The target was UDP-N-acetylmuramoyl-L-alanine--D-glutamate ligase from the Microgenomates group, possibly a single domain of it: MNFINKKVLILGLGINQGGVGAARFFASQGAKVKVTDLKQKGDLQVSIDQLKDFPNIEYTLGEHKYEDLDWADLIIRNPALLGLDMGINN

The starting design was a 74-residue minibinder: MTVERDKDDGKIVVKFTDDDGNTVIFIIESDDPDLEVEAKAEPNDDGTTYTNKVYLKTDDGELVLIGSFTVYVS

Modelled complex:
């Protein structure tokens, strides 16, 4: 697999290590990474701090933008966006 | 909790289903037919939750965590 210049959208960052792990991995492989989450920056500060090594990661927080979805070649969709009746702590 | 993986039309869909039929879905959308994922659901010591994890499998066979979430079962 070659991720150099691949446009990767992390749809749902969360505060667990999954979204952070994905963002760090793809950025480390030379991908263009965007992260989007309905939570605000303050609620995600722990995760954003773990991504500071990759200053080229772009963020859309507090909302999701259709432009990001159109832009992406690869989307990692966090299940918190599915509205399931089960309790999900993402 | 049961785990199913399915590839369909540019998506890899990972379904985690509890005994009541409630389903949590993790989706990878990609045009790359060679992407492989692994997933697991493990019960936590509290007896009321599972830790569900999804990994990307690299060409070297390494597992990279790309999804981690706790699910409450009742």
């Amino acid at each position: 697999m070659n991720f150099i210049n691949k446009k990767v959208l992390i749809l749902g960052l969360g505060i667990n290590q999954g979204g952070v792990g994905a963002a760090r991995f793809f950025a480390s492989q030379g991908a263009k990474v965007k992260v989007t989450d309905l939570k605000q920056k303050g609620d995600l500060q722990v995760s954003i701090d773990q991504l500071k090594d990759f200053p080229n990661i772009e963020y859309t927080l507090g909302e999701h933008k259709y432009e990001d979805l159109d832009w992406a070649d690869l989307i990692i969709r966090n299940p918190a966006l599915l509205g399931l009746d089960m309790g999900i702590n993402n | 909790m049961t785990v199913e993986r399915d590839k369909d039309d540019g998506k890899i869909v990972v379904k985690f289903t509890d005994d009541d039929g409630n389903t949590v879905i993790f989706i990878i959308e990609s045009d790359d037919p060679d992407l492989e994922v692994e997933a697991k659901a493990e019960p936590n010591d509290d007896g009321t939750t599972y830790t569900n994890k999804v990994y990307l499998k690299t060409d070297d066979g390494e597992l990279v965590l790309i999804g981690s979430f706790t699910v409450y079962v009742s």

The site centred on target strand residues L74 to R77. Binder strand 3 paired with this strand through backbone hydrogen bonds, while binder F26 and I28 rested on target I76. Binder strands 5 and 6 covered target helix residues A22, F25 and F26, and further contacts reached the target's amino terminus and its loops around G18 and P79.

All structures and binding effects here are model predictions, and experiments might show otherwise. Every substitution was made in the binder.

## Round 1

The first variant carried D20S/I28V/T58L. Binder D20 had no lasting contact, I28 lay against target I76, and T58 against target F25. With these substitutions in place, the target was predicted to be engaged better than by the starting design, and the variant became the running best.

V28 and L58 kept the same partners, while binder D31 gained a backbone hydrogen bond with target D73 and binder L35 moved from target M1 to L74. Leucine may have suited the aromatic ring better than polar threonine, but no single substitution could be credited.

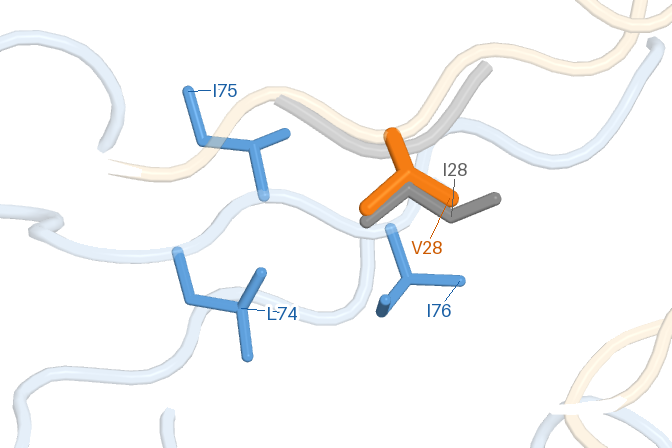
I28V beside target L74, I75 and I76, with the old side chain gray, the new one orange and target residues blue. In every panel, a dashed line is a polar contact in that particular model; some don't hold up in repeat predictions, and the text doesn't count them.

## Round 2

V24T/I25T/L65A changed three aliphatic residues: V24 touched target P79 and I88, I25 grazed target P79, and L65 met target G18. The variant's affinity was estimated to be lower than that of the running best.

T24 retained only target P79, and A65 merely brushed the target helix, although binder S68 gained a backbone hydrogen bond with target Q17. These mixed changes did not clearly explain the decline.

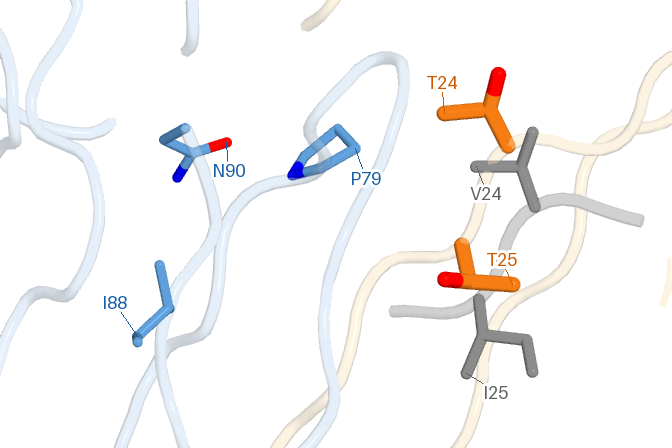
V24T and I25T near target P79, I88 and N90.

## Round 3

Next came V24T/E29N/F69Q. Binder V24 and F69 both rested on target P79, while E29 formed a backbone hydrogen bond with target I75 and a salt bridge with target R77. Binding was computed to be weaker than that of the running best.

N29 preserved the backbone bond but lacked the charge for a salt bridge. Q69 still reached target P79, though a polar amide probably covers proline less well than an aromatic ring does.

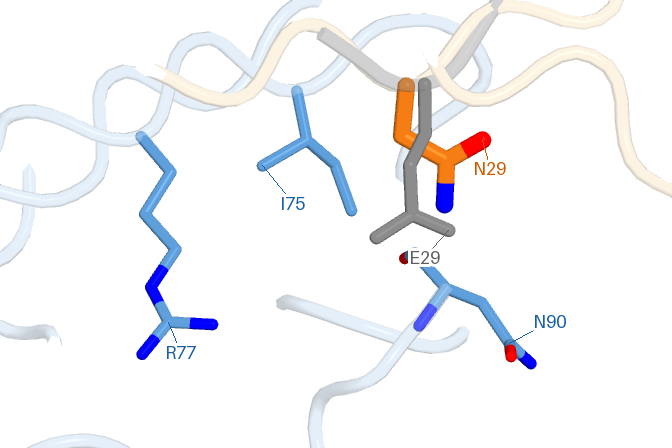
E29N with target I75, R77 and N90.

## Round 4

F26Y/E29F/D59P/Y72F altered binder F26, which lay across target I76 to P79, and E29, the partner of target R77. Binder D59 hydrogen-bonded to the backbone of target M1, and Y72 skimmed target L84 and G87. Under these substitutions, predicted affinity fell sharply.

No reliable bound arrangement emerged. An added hydroxyl at position 26 could be costly to bury, and proline could distort the binder loop, but neither effect was isolated.

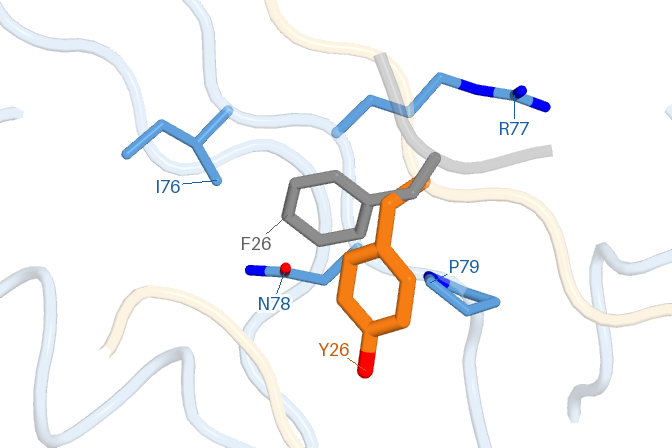
F26Y against target I76 to P79.

## Round 5

D31I/L35E/L58P replaced binder D31, which bonded to target K6 and D73, along with L35 and L58, which touched target L74 and F25 respectively. In their presence, modelled binding appeared greatly diminished.

The binder could not be placed with confidence. Plausible causes included removing the salt bridge to target K6, putting a charge against a leucine, and inserting proline, which lacks a backbone hydrogen-bond donor, into a strand.

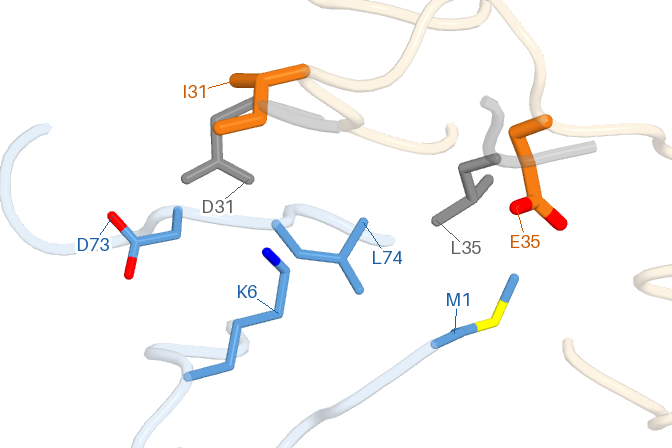
D31I and L35E laid onto the earlier design's pose, near target M1, K6, D73 and L74.

## Round 6

G67S/F69W changed binder strand 6, where G67 grazed target G18 and F69 covered target P79. With this pair in place, the target was predicted to be engaged about as well as by the running best, which was retained.

S67 hydrogen-bonded to target N78, and W69 spanned target P79 and L81. Lost contacts with target A22 and F25 may have offset these gains.

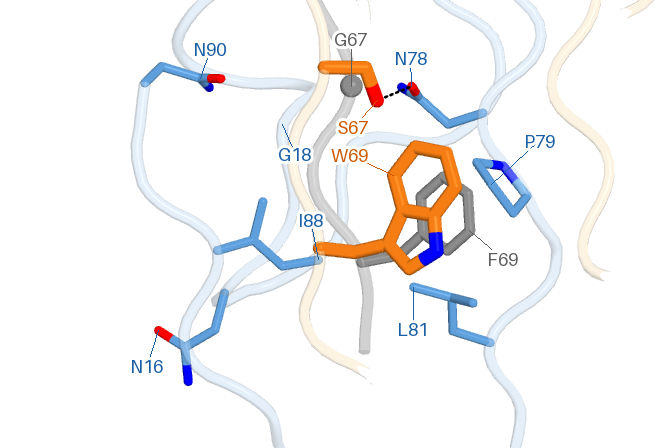
F69W and G67S near target G18, N78, P79 and L81.

## Round 7

F26W/D59L/Y72F revisited binder F26 on target I76 to P79, D59 on target M1, and the lightly engaged Y72. The variant's affinity was estimated to be far below that of the running best.

The complex was too uncertain for contacts to be read. Tryptophan may have been too bulky at position 26, and leucine's side chain cannot hydrogen-bond as aspartate's can.

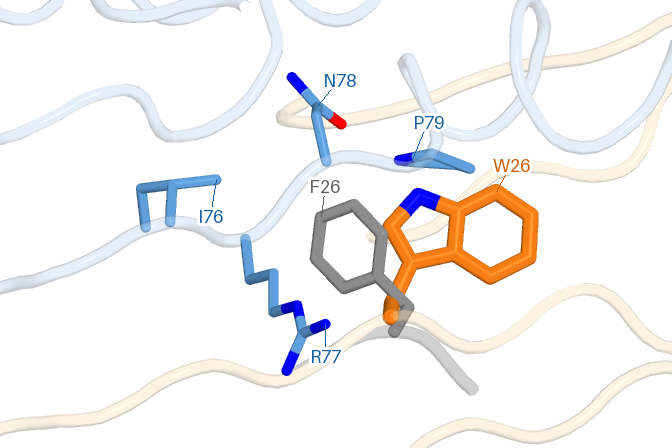
F26W beside target I76 to P79.

## Round 8

I27F/G67E/Y72F involved binder I27, which met target R77 through both a backbone hydrogen bond and packing. G67 and Y72 made only glancing contacts. Binding was computed to be much weaker than that of the running best.

No dependable pose was found. Phenylalanine might have crowded the paired strands, or glutamate might have lacked room where glycine had been.

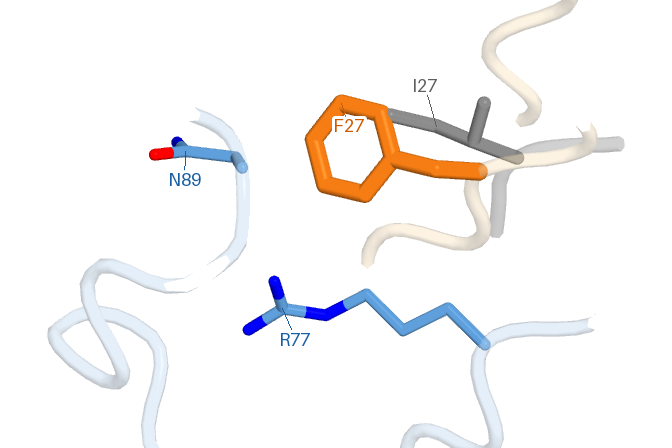
I27F with target R77 and N89.

## Round 9

N22G/F26G/D31A/L56R changed the uninvolved N22 and three interface residues: binder F26 on target I76 to P79, D31 on target K6 and D73, and L56 on the target's own F26. Under these substitutions, expected affinity dropped steeply.

The binder's position was unresolved. Deleting a ring, removing a salt bridge and bringing a charge to a hydrophobic patch could each have contributed.

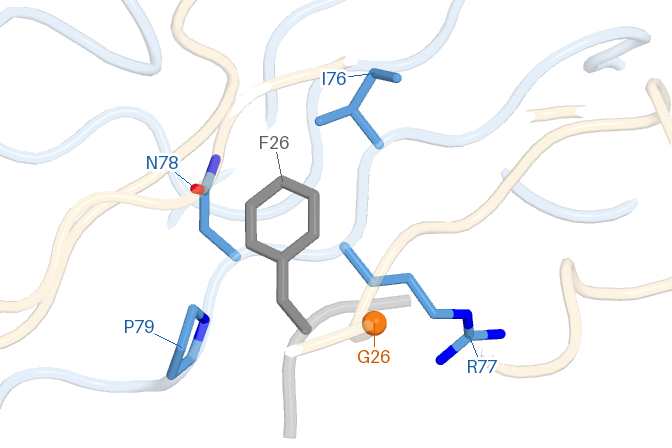
F26G laid onto the earlier design's pose, beside target I76 to P79.

## Round 10

In L58F/I66S/F69V/Y72V, the outgoing L58 touched target F25, I66 touched target A22 and I76, and F69 touched target P79, while Y72 was peripheral. In the presence of these changes, predicted binding appeared severely diminished.

With no trustworthy complex, the cause remained open. Smaller side chains at 66 and 69 probably left hydrophobic surface poorly covered.

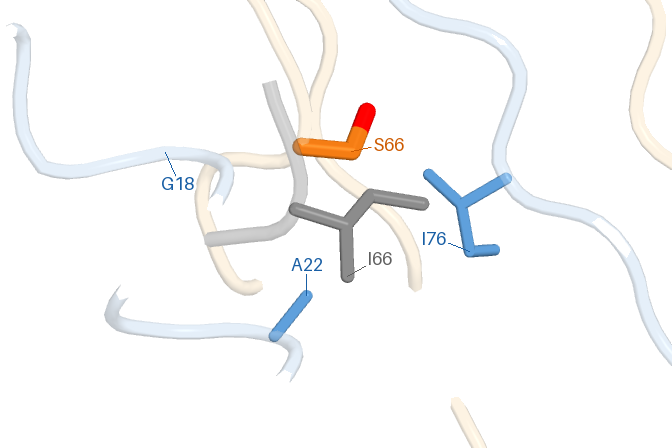
I66S laid onto the earlier design's pose, near target G18, A22 and I76.

## Round 11

I27V/F69Q altered the binder's contacts with target R77 and P79 respectively. With both in place, the target was predicted to be engaged worse than by the running best.

V27 kept its hydrogen bond and packing, whereas Q69 only brushed target P79 and L81. As in round 3, loss of the aromatic ring was a likely contributor.

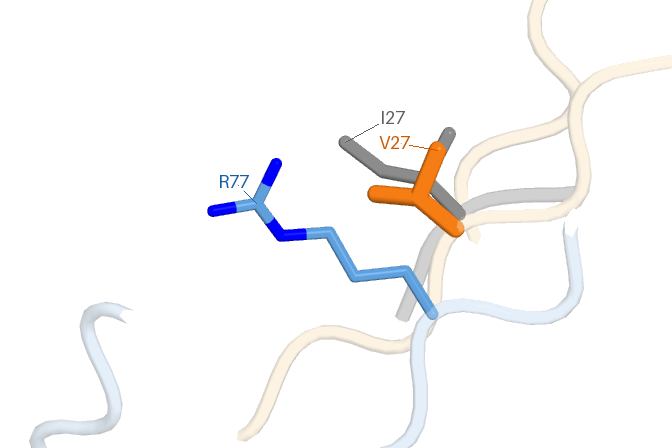
I27V against target R77.

## Round 12

I25T/Y72P replaced two marginal contacts, I25 near target P79 and Y72 near target L84 and G87. The variant's affinity was estimated to be higher than that of the running best, and both substitutions were carried forward.

T25 only grazed target R77 and P79, and P72 had no persistent partner. The contacts did not explain the gain.

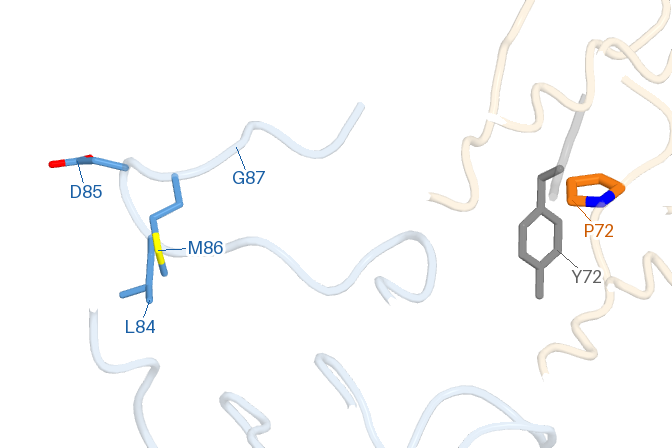
Y72P near target L84 to G87.

## Round 13

F26I/S30D/V64Q/S68D changed binder F26, on target I76, N78 and P79, and V64, on target F25. S30 and S68 scarcely reached the target. Binding was computed to be far weaker than that of the running best.

Q64 and D68 made new hydrogen bonds, and D30 formed a salt bridge with target K6, but binder E29 and D31 lost their salt bridges. I26 held only target P79. The added polar contacts apparently could not repay these losses.

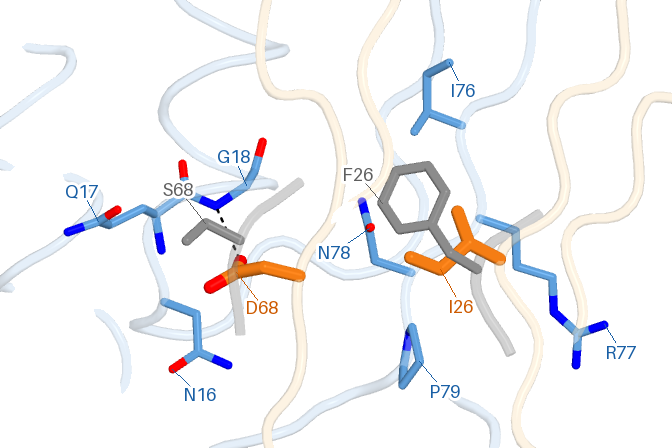
S68D and F26I with target N16 to G18 and I76 to P79.

## Round 14

R5K/V24T/P43L/L65A combined two positions without stable target contacts, R5 and P43, with V24 on target P79 and L65, now just skimming target G21 and A22. Under these substitutions, predicted affinity rose, giving a new running best.

T24 stayed on target P79. Binder I66 gained target F26 and binder S68 formed a backbone hydrogen bond with target G18, while the salt bridge to target R77 and the contact of binder L58 with target F25 disappeared. All three substitutions from round 2 were now present, suggesting that their effect depended on, or was outweighed by, the other changes.

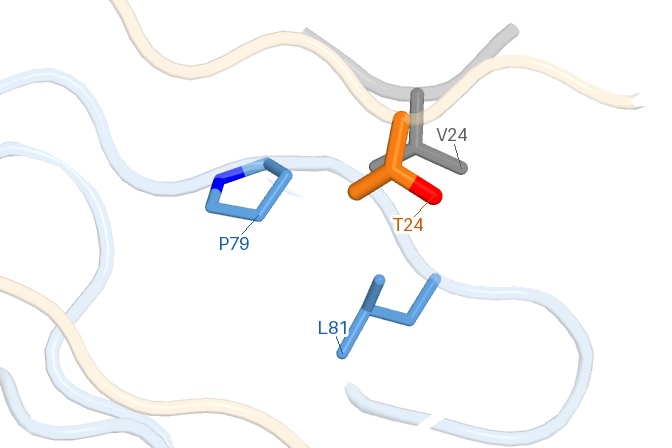
V24T beside target P79 and L81.

## Round 15

T25N/L56V/S68T/F69L followed. Binder T25 was marginal, L56 lay on target F3 and F26, S68 bonded to target G18, and F69 covered target P79 and L81. In the presence of these substitutions, modelled binding appeared much diminished.

V56 hardly reached target F26, T68 bonded to target Q17 instead, and L69 met target P79 and A80. Valine was probably too short for the aromatic patch, and losing the ring at 69 may have added to the cost.

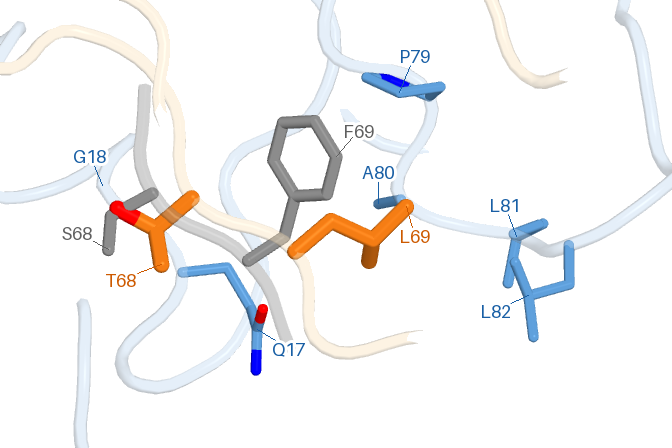
F69L and S68T near target Q17, G18 and P79 to L82.

## Round 16

V28F/E29W/S68D replaced V28, which touched target I76, and E29 and S68, whose backbones bonded to target I75 and G18 respectively. With these in place, the target was predicted to be engaged less well than by the running best.

The new rings spread over target D73 to I76, and D68 added a backbone bond to target Q17. However, binder F26, L35 and I66 each lost a contact, suggesting that the extra bulk displaced existing packing.

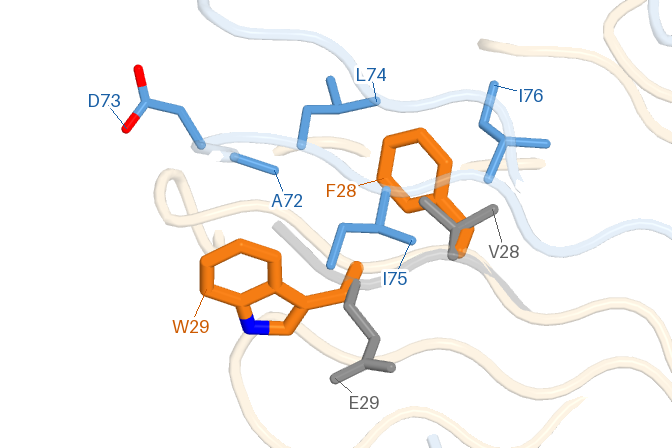
E29W and V28F along target A72 to I76.

## Round 17

I27F/D59G altered the binder residues hydrogen-bonded to target R77 and M1. The variant's affinity was estimated to be far lower than that of the running best.

As in round 8, which shared I27F, no convincing complex formed. The ring may have disturbed strand pairing, although glycine could also have loosened the loop at 59.

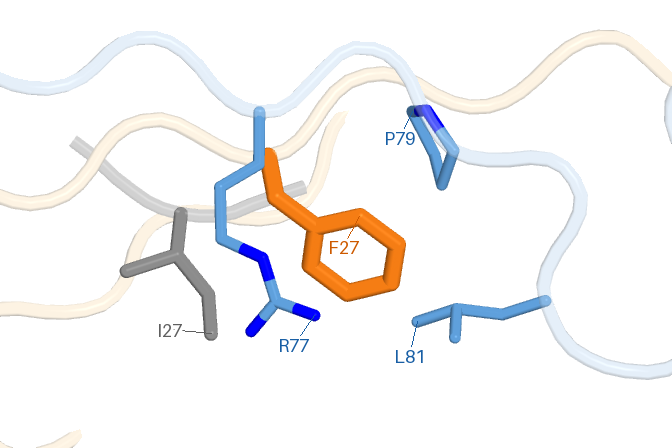
I27F near target R77, P79 and L81.

## Round 18

T24N/F26L/L35A/D59N affected binder T24 on target P79, binder F26 on target I76 and N78, L35 on target L74, and D59 on target M1. Binding was computed to be much weaker than that of the running best.

New contacts could not be assigned reliably. Shrinking the side chains at 26 and 35 plausibly removed too much hydrophobic packing.

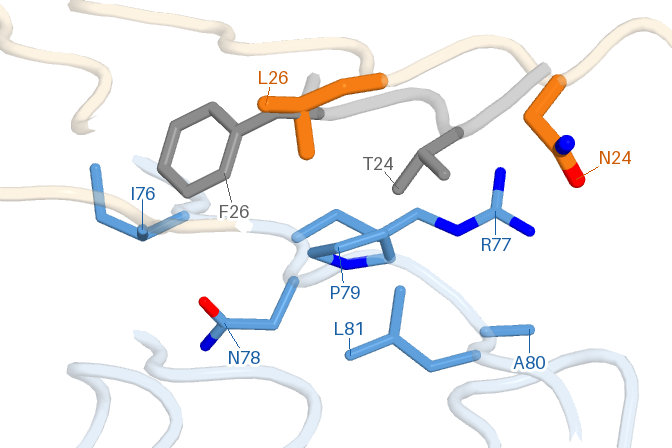
F26L and T24N laid onto the earlier design's pose, beside target I76 to L81.

## Round 19

F26L/I27F/E29L/K57N changed three binder residues lying along target I75 to N78, plus K57, which grazed target M1. Under these substitutions, predicted affinity fell steeply.

The bound arrangement was again uncertain. The result matched earlier losses with F26L and I27F, without separating their effects.

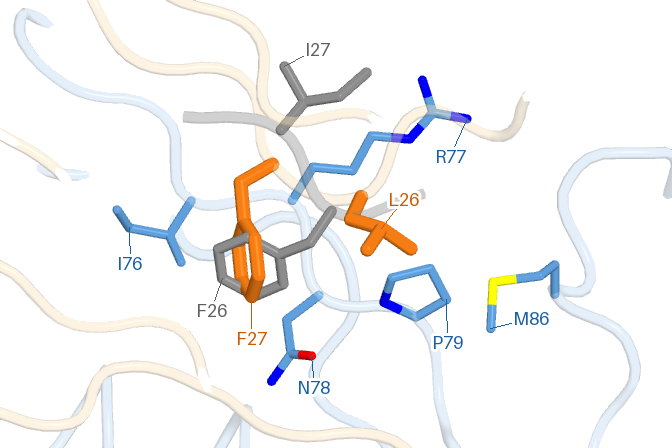
F26L and I27F with target I76 to P79 and M86.

## What the predictions favor

The best design came from round 14 and carried R5K/D20S/V24T/I25T/I28V/P43L/T58L/L65A/Y72P. It had a confidently modelled interface and was predicted to bind far better than the start.

Its sequence was: MTVEKDKDDGKIVVKFTDDSGNTTTFIVESDDPDLEVEAKAELNDDGTTYTNKVYLKLDDGELVAIGSFTVPVS

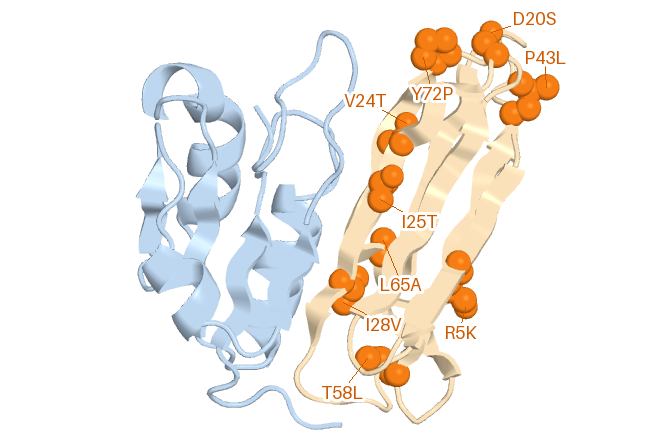
The final complex, with the target pale blue, the binder pale orange and side chains that differ from the start as orange spheres.

The predictions favor a binder that pairs with the target's strand, using backbone hydrogen bonds from binder positions 27, 29 and 31 to target R77, I75 and D73. Along that strand they favor phenylalanine at 26, compact branched side chains at 27 and 28, and aspartate at 31 facing target K6. A salt bridge to target R77 appeared dispensable.

Around this core, they favor hydrophobic cover: leucine at 35 for target L74, leucine at 56 for target F3 and F26, aliphatic residues at 64 and 66 for the target helix, and an aromatic ring at 69 for target P79 and L81. Binder D59 and S68 add hydrogen bonds to target M1 and G18.

The predictions argue against replacing binder F26 or D59, putting rings at 27 to 29, shortening or charging position 56, and trading packing for extra polar contacts. Because substitutions always came in groups, each of these preferences remains an inference.